# Design review: a minibinder for a CdiI immunity protein

This site poses a problem of mixed chemistry: a binder must cover leucine, alanine and phenylalanine side chains while accommodating the arginines and glutamates beside them. The mostly helical surface belongs to a CdiI immunity protein domain-containing protein from Actinomycetes.

Target sequence: MGRWSTFVDQCEQGYRGDAEDYFNDLTSRNSLERALTAEELQSFPQLAGLRAEVEALDERFRALLLPDVFPRIPEETWWARGVVRAGRKRLVDDLRREYGVEVAEVG

Starting binder: SPLVPSSPLEMFESANEHADEYLEIYEQYVREGKSREEALELAKELIIEEFPDRPTYVPMRKIILALLAKLVDEQQ

Modelled complex:
């Protein structure tokens, strides 16, 4: 199971780490964007499969987000511009303390 | 098999991990005084050595080379 898939699963169940863990895990989506936008890979036959898998996971992740929480992040980087609307205590406390962001606590 | 991931997602994530490792090697060459062009060619040689010109390696090799090139461009 890939890192982006694992991260989305964890967020759906209530993310257990702190904010540093959350943002580190989120970088897996940046890496996938690099592959999806690389001109040299656009003719590579497996890229269509990657795009389909990422689109399905992105739809699930978008459903979890408070959008536009970090307005300095470009709109096209929507996964980092928002933040999950709910998480477990470590994430919730860290988001409040470090970012002044309030999200719901689960678990 | 490490060269045949179970899905496109796993394949490209593995390729990104390899590209990040070779980017670190590229950066070390630059710190040692190599030009950016020379450092990139040396890193590519290591990729080709690890993923030789055989059908089972060629898709992964091509992806890693493309991702490394993009990562190097992003540093500029």
């Amino acid at each position: 199971m890939g890192r982006w898939s694992t991260f989305v699963d964890q967020c759906e169940q209530g993310y257990r780490g702190d904010a540093e863990d959350y943002f580190n895990d989120l970088t897996s989506r940046n890496s996938l964007e690099r592959a999806l936008t690389a001109e040299e890979l656009q003719s590579f036959p497996q890229l269509a499969g990657l795009r389909a898998e990422v689109e399905a996971l992105d739809e699930r992740f978008r459903a979890l987000l408070l959008p536009d929480v970090f307005p300095r992040i470009p709109e096209e980087t929507w996964w980092a511009r928002g933040v999950v609307r709910a998480g477990r205590k470590r994430l919730v406390d860290d988001l409040r303390r470090e970012y002044g962001v309030e999200v719901a606590e689960v678990g | 098999s490490p060269l045949v991931p179970s899905s496109p997602l796993e394949m490209f994530e593995s390729a990104n991990e390899h590209a990040d490792e070779y980017l670190e090697i590229y950066e070390q060459y630059v710190r040692e005084g190599k030009s950016r062009e020379e450092a990139l060619e040396l890193a590519k040689e290591l990729i080709i050595e690890e993923f030789p010109d055989r059908p089972t390696y060629v898709p992964m090799r091509k992806i890693i080379l493309a991702l490394l090139a993009k990562l190097v461009d992003e540093q500029q």

Structures and outcomes alike were computed, so each verdict reflects a predicted interface rather than an assay.

Residues below are the binder's unless marked as the target's. In the starting design, helix 1 laid P8, L9 and F12 around target L50, while E10 and E13 reached the target's N-terminus. Helix 3 ran from target F44 and L41 to target R34. Each candidate was built from, and compared with, the baseline, meaning the best design up to that point.

## 1. E13F, N16P, L71F

E13F, N16P and L71F together were predicted to be highly unfavorable for binding. E13 had hydrogen-bonded to the backbone of target R3 and W4, N16 to target S31 and R34, and L71 had rested against target R34. No reliable pose emerged. Phenylalanine cannot supply those side-chain hydrogen bonds, and proline may have distorted helix 1.

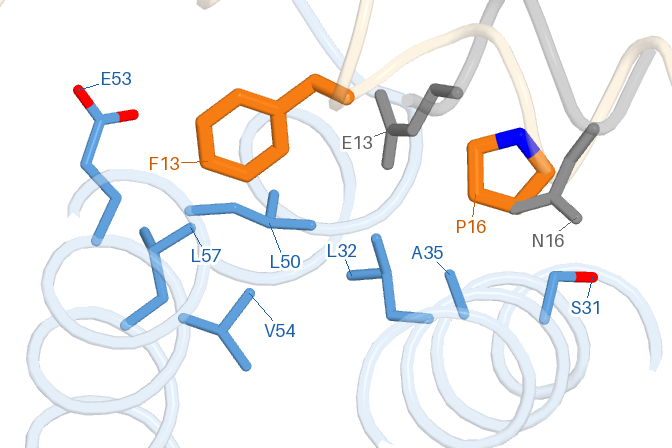
E13F and N16P near target S31, L32 and A35, with old side chains in gray, new ones in orange and target residues in blue. Dashes in these pictures mark polar contacts in a single prediction; the text counts only contacts that most of the models share.

## 2. L9R, A66K, L71E

L9R, A66K and L71E made predicted binding much weaker. L9 had nestled against target L32 and L50, A66 against target L41, and L71 against target R34. The candidate could not be placed with confidence, plausibly because charges had replaced nonpolar contacts on both helices.

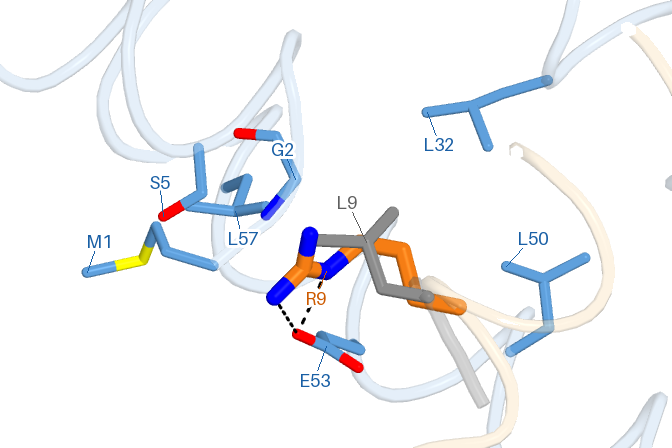
L9R among target L32, L50, E53 and L57.

## 3. P8L, L71K, E74Q

P8L, L71K and E74Q were, as modelled, sharply affinity-reducing. The binder adopted a different pose: where P8 had met target G49 and L50, L8 lay against target L41, F44, Q46 and L47. On helix 3, both the packing and the salt bridge with target R34 disappeared, which may have freed the binder to move.

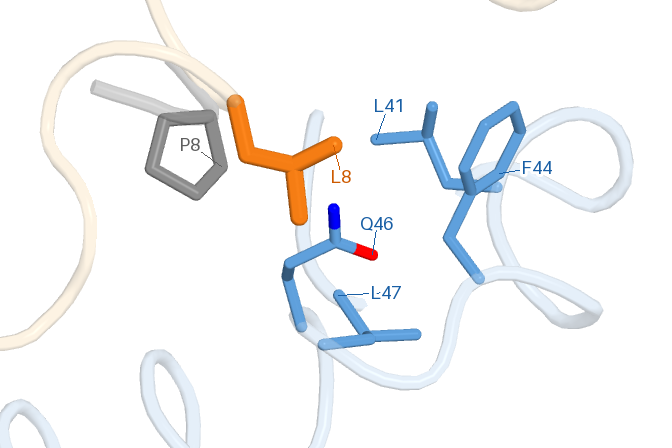
P8L near target L41, F44, Q46 and L47, with the old binder laid onto the new pose.

## 4. P8Y, L9K, E13W

The P8Y, L9K, E13W candidate was predicted to bind far less tightly than the baseline. Its placement was uncertain, so its contacts could not be read. Lysine probably suited the target's L32 and L50 poorly, while the aromatic rings may have crowded sites that had held a compact proline and a hydrogen-bonding glutamate.

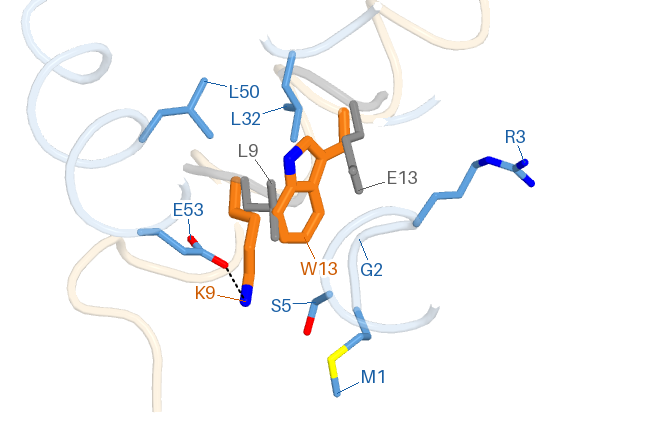
E13W and L9K near target R3, L32 and L50.

## 5. E10D, F12L, A66D

Once E10D, F12L and A66D were made, the computed interaction was severely undermined. E10 had engaged target M1, and F12 had spanned target A35, Q46, L47 and L50. No dependable pose remained. Leucine may have underfilled the ring's space, and aspartate was a poor chemical match for target L41, the neighbor of A66.

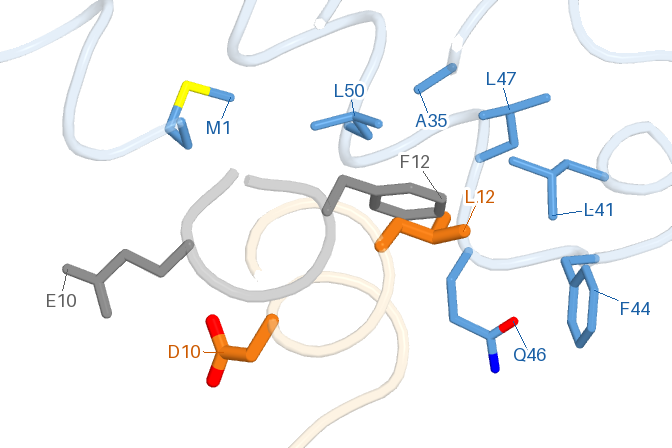
F12L and E10D with target M1, A35, Q46, L47 and L50.

## 6. F12G, L67K, E74Q

F12G, L67K and E74Q were strongly unfavorable for predicted binding. They removed the F12 ring, put a charge where L67 had met target R34, A35 and L41, and neutralized the salt-bridge partner of target R34. Any of these could explain why no convincing complex formed.

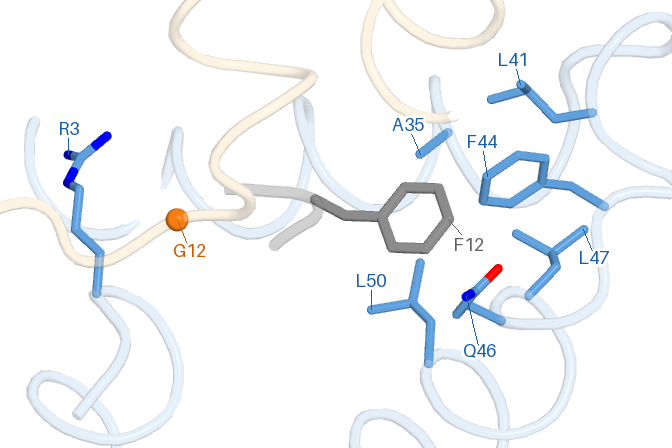
F12G near target A35, L47 and L50, with the variant laid onto the earlier design's pose.

## 7. S7E, E10K, A66M

S7E, E10K and A66M made modelled binding weaker. Loop residue 7 still only grazed target E53, now with a like charge. K10 stayed against target M1 but lost the hydrogen bond to its backbone. M66 reached beyond target L41 to target A38 and E40, yet this broader contact brought no net gain.

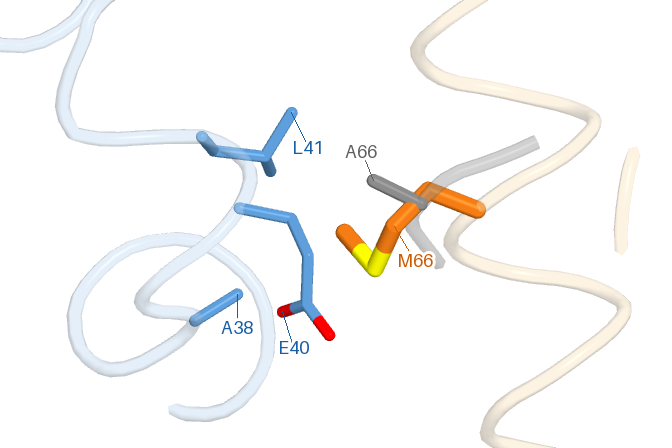
A66M beside target A38, E40 and L41.

## 8. S7V, E10Q, L71V

The set S7V, E10Q and L71V registered as strongly affinity-reducing in the prediction. V7 met target Q46, Q10 let go of target M1, and V71 remained on target R34. The cost may have arisen elsewhere: L9 left target L50, M11 left target Q46, and target R34 traded its salt bridge with E74 for one with D20.

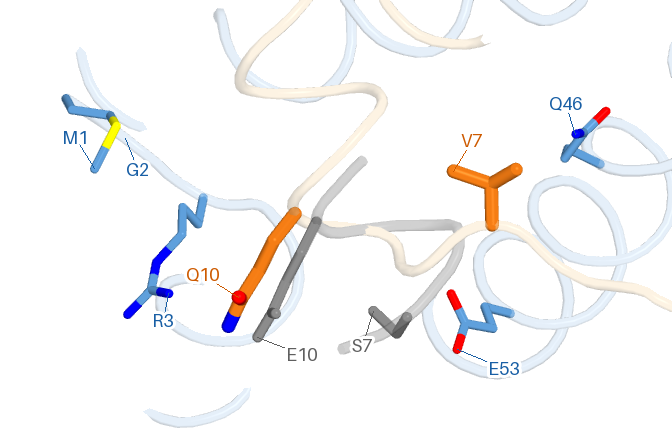
E10Q and S7V with target M1, Q46 and E53.

## 9. S14D, N16I, D20E

The S14D, N16I, D20E candidate was predicted to bind more tightly than the baseline, which until then had been the starting design. I16 exchanged asparagine's hydrogen bonds for packing against target S31 and L32. D20 had lacked a steady partner, whereas the longer E20 formed a salt bridge with target R3 and a hydrogen bond to target S31. D14 made no lasting contact. Elsewhere, E74 added packing against target R34, and E10 released target M1.

Nonpolar cover for target L32 and an acid within reach of target R3 were both plausible benefits, though neither was isolated. All three helix 1 edits were carried forward.

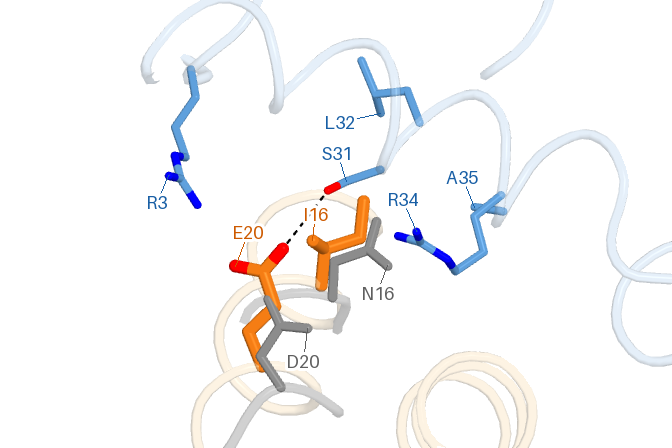
N16I and D20E near target R3, S31 and L32.

## 10. P8F, E13W, E20S

With P8F, E13W and E20S in place, the predicted interaction was badly undermined. No trustworthy pose was found. Serine could not keep the salt bridge from E20 to target R3, and the rings may have been too bulky beside target G49 and the target's N-terminal backbone.

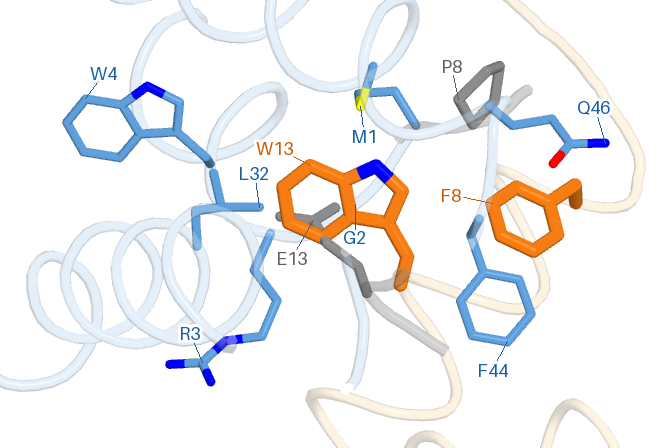
E13W and P8F with target R3, W4, F44 and Q46.

## 11. H18D, K34I, L71I

H18D, K34I and L71I were favorable for predicted binding. I71 leaned on target R34 as leucine had, and neither helix position 18 nor loop position 34 held the target before or after. E17 gained a salt bridge with target R3, while E74 lost its packing against target R34 but kept its salt bridge.

A more acidic helix 1 may have suited target R3, but no single edit could be credited. This candidate became the baseline, and in its model D14 also paired with target R3.

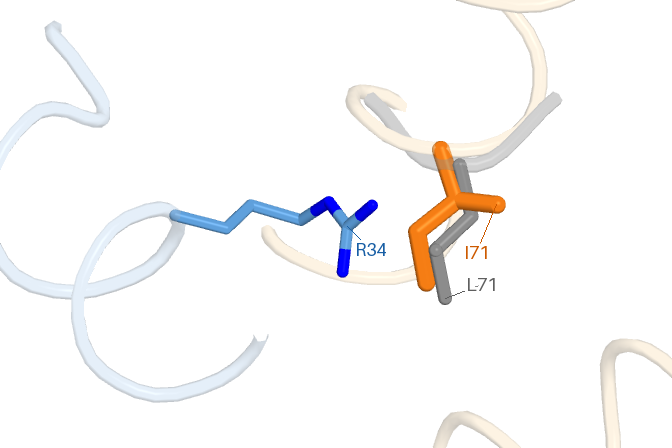
L71I beside target R34.

## 12. L9I, M60I, I64L

L9I, M60I and I64L made computed binding much weaker. I9 kept leucine's contacts with target L32, L50 and E53, and helix 3 positions 60 and 64 stayed off the target. E13 gained contacts, but D14 parted from target R3 and I63 from target L41. Altered branching may have changed how the helices sat, although the contacts hardly explained so large a drop.

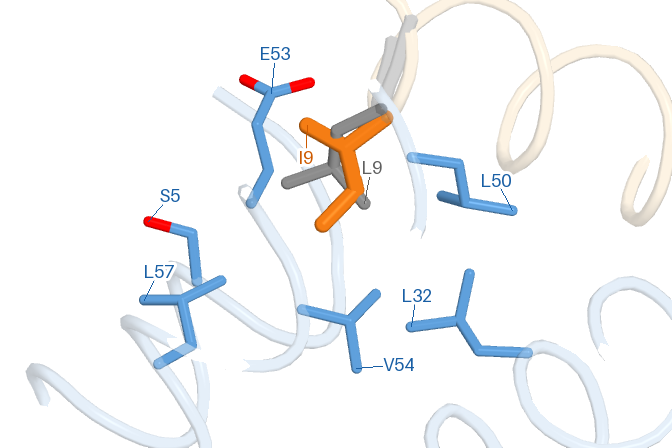
L9I among target L32, L50 and E53.

## 13. M11F, E37K, T56V

M11F, E37K and T56V were predicted to be affinity-reducing. F11 met target Q46 as methionine had, and neither position 37 in helix 2 nor loop position 56 engaged the target. E10 and E13 gained hydrogen bonds to the target's backbone, but F12 left target A35, and D14 and E17 both lost target R3. Those losses apparently mattered more.

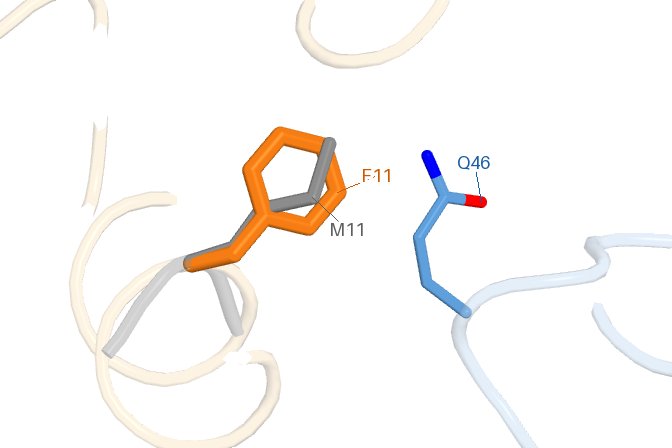
M11F beside target Q46.

## 14. S6E, L9I, M11F

The S6E, L9I, M11F candidate was expected to bind far less tightly than the baseline. Loop residue 6 stayed clear of the target, I9 retained leucine's partners, and F11 merely brushed target Q46. Despite new contacts at P8 and E10, F12 lost target A35 and D14 lost target R3. A second large drop involving L9I cast suspicion on that edit without isolating it.

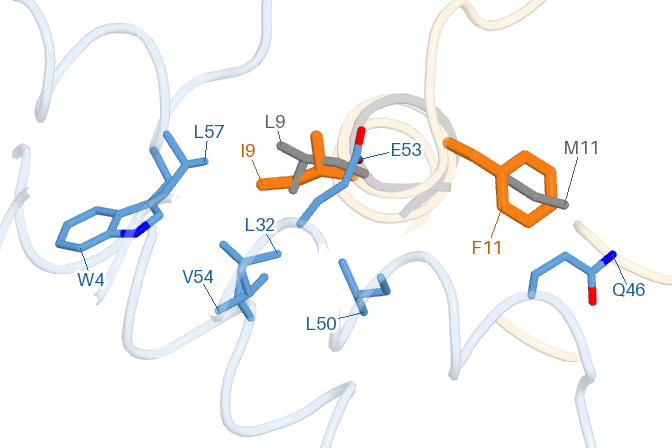
L9I and M11F with target L32, Q46, L50 and E53.

## 15. A15I, P59A, K62I

After A15I, P59A and K62I, the modelled interaction was weakened. Position 15 found no partner with either side chain. P59 and K62 had both rested on target F44, but A59 only skimmed it and I62 lost it. The pose shifted, bringing T56 to that ring while separating P8, F12 and D14 from target L50, A35 and R3, respectively. This end of helix 3 may therefore have helped align the binder.

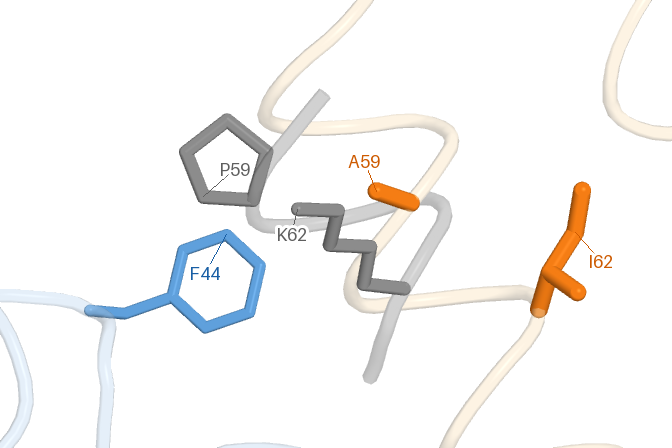
P59A and K62I near target F44, with the old binder laid onto the new pose.

## 16. L3P, T56V, I64L

L3P, T56V and I64L were very unfavorable for computed binding. None of these positions, two in loops and one in helix 3, touched the target steadily before or after, so the cause was presumably indirect. E13 gained contacts, while F12 lost target A35 and both D14 and E17 lost target R3.

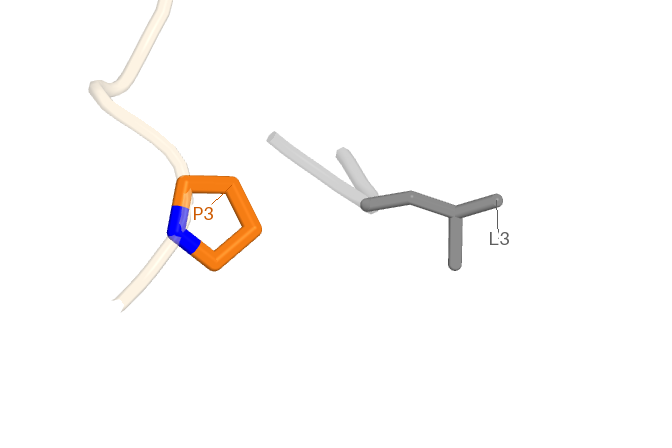
L3P with the old binder laid onto the new pose and no target residue close enough to draw.

## 17. D14S, I16F, A43V

D14S, I16F and A43V made predicted binding far weaker. F16 added target A35 to isoleucine's contacts with target S31 and L32, and position 43 in helix 2 remained outside the interface. Serine removed the D14 salt bridge to target R3, and the one from E17 vanished too. Lost charge pairing may have outweighed the wider packing.

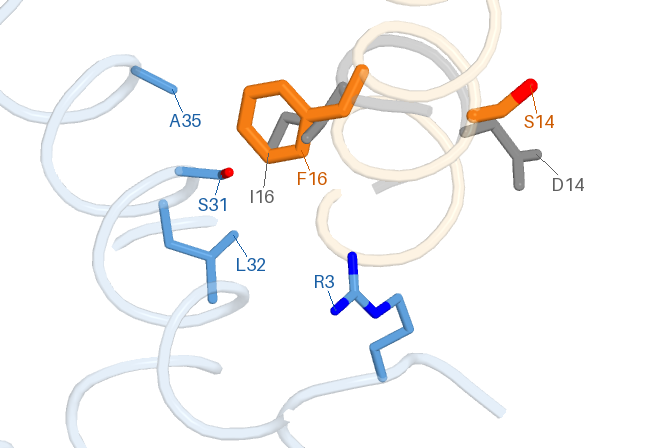
I16F and D14S near target R3, S31, L32 and A35.

## 18. E17Y, I63L, I71A

E17Y, I63L and I71A were heavily affinity-reducing in the model. L63 kept hold of target L41 and F44, but Y17 lost target R3 and the short A71 no longer reached target R34. Although E13 gained contacts, D14, L67 and K70 parted from target R3, R34 and A38, respectively. Loosening around both target arginines was a likely cause.

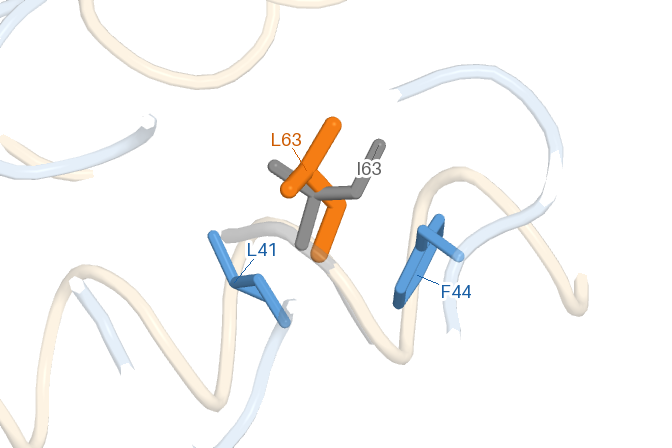
I63L beside target L41 and F44.

## The resulting design

Candidate 11 was the best overall, with predicted binding far better than that of the start. It carried S14D, N16I, H18D, D20E, K34I and L71I.

Final binder: SPLVPSSPLEMFEDAIEDAEEYLEIYEQYVREGISREEALELAKELIIEEFPDRPTYVPMRKIILALLAKIVDEQQ

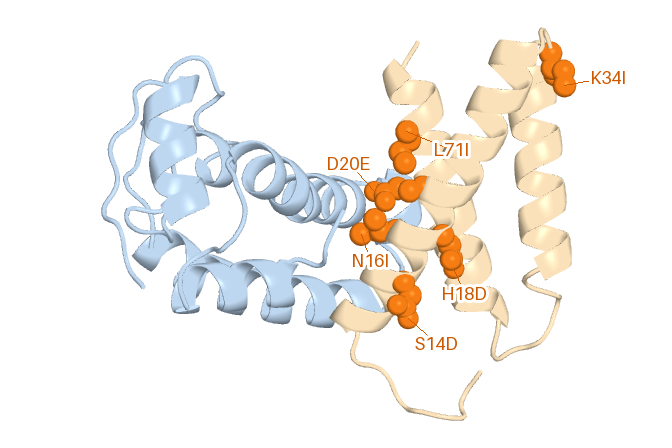
The final complex, with the target in pale blue, the binder in pale orange and side chains that differ from the start as orange spheres.

## What this target wants from a binder

Because edits always came in groups, preferences at single positions remain inferences. The predictions favored a nonpolar center on helix 1: compact P8 against target G49 and L50, leucine at 9 against target L32 and L50, phenylalanine at 12 across target A35, Q46, L47 and L50, and isoleucine at 16 on target S31 and L32. M11 covered target Q46 at the edge.

They also favored acids facing the target's N-terminus. E13 hydrogen-bonded to the backbone of target W4, D14 and E17 paired with target R3, and E20 ended up against target M1. Every candidate built from the final design lost the D14 salt bridge and fared worse, even when it gained other contacts.

On helix 3, the favored arrangement kept P59, K62 and I63 on target F44, with nonpolar side chains at 63, 66 and 67 covering target L41 and A35. L67, K70 and I71 lay along target R34, and E74 balanced its charge.

The predictions argued against charges at 9, 66 or 67, smaller side chains at 12 or 71, aromatics at 8, 11 or 13, proline at 16, and removing the acids near either target arginine. Even conservative swaps such as L9I and I64L accompanied large predicted losses, so side-chain shape deserves as much care as polarity.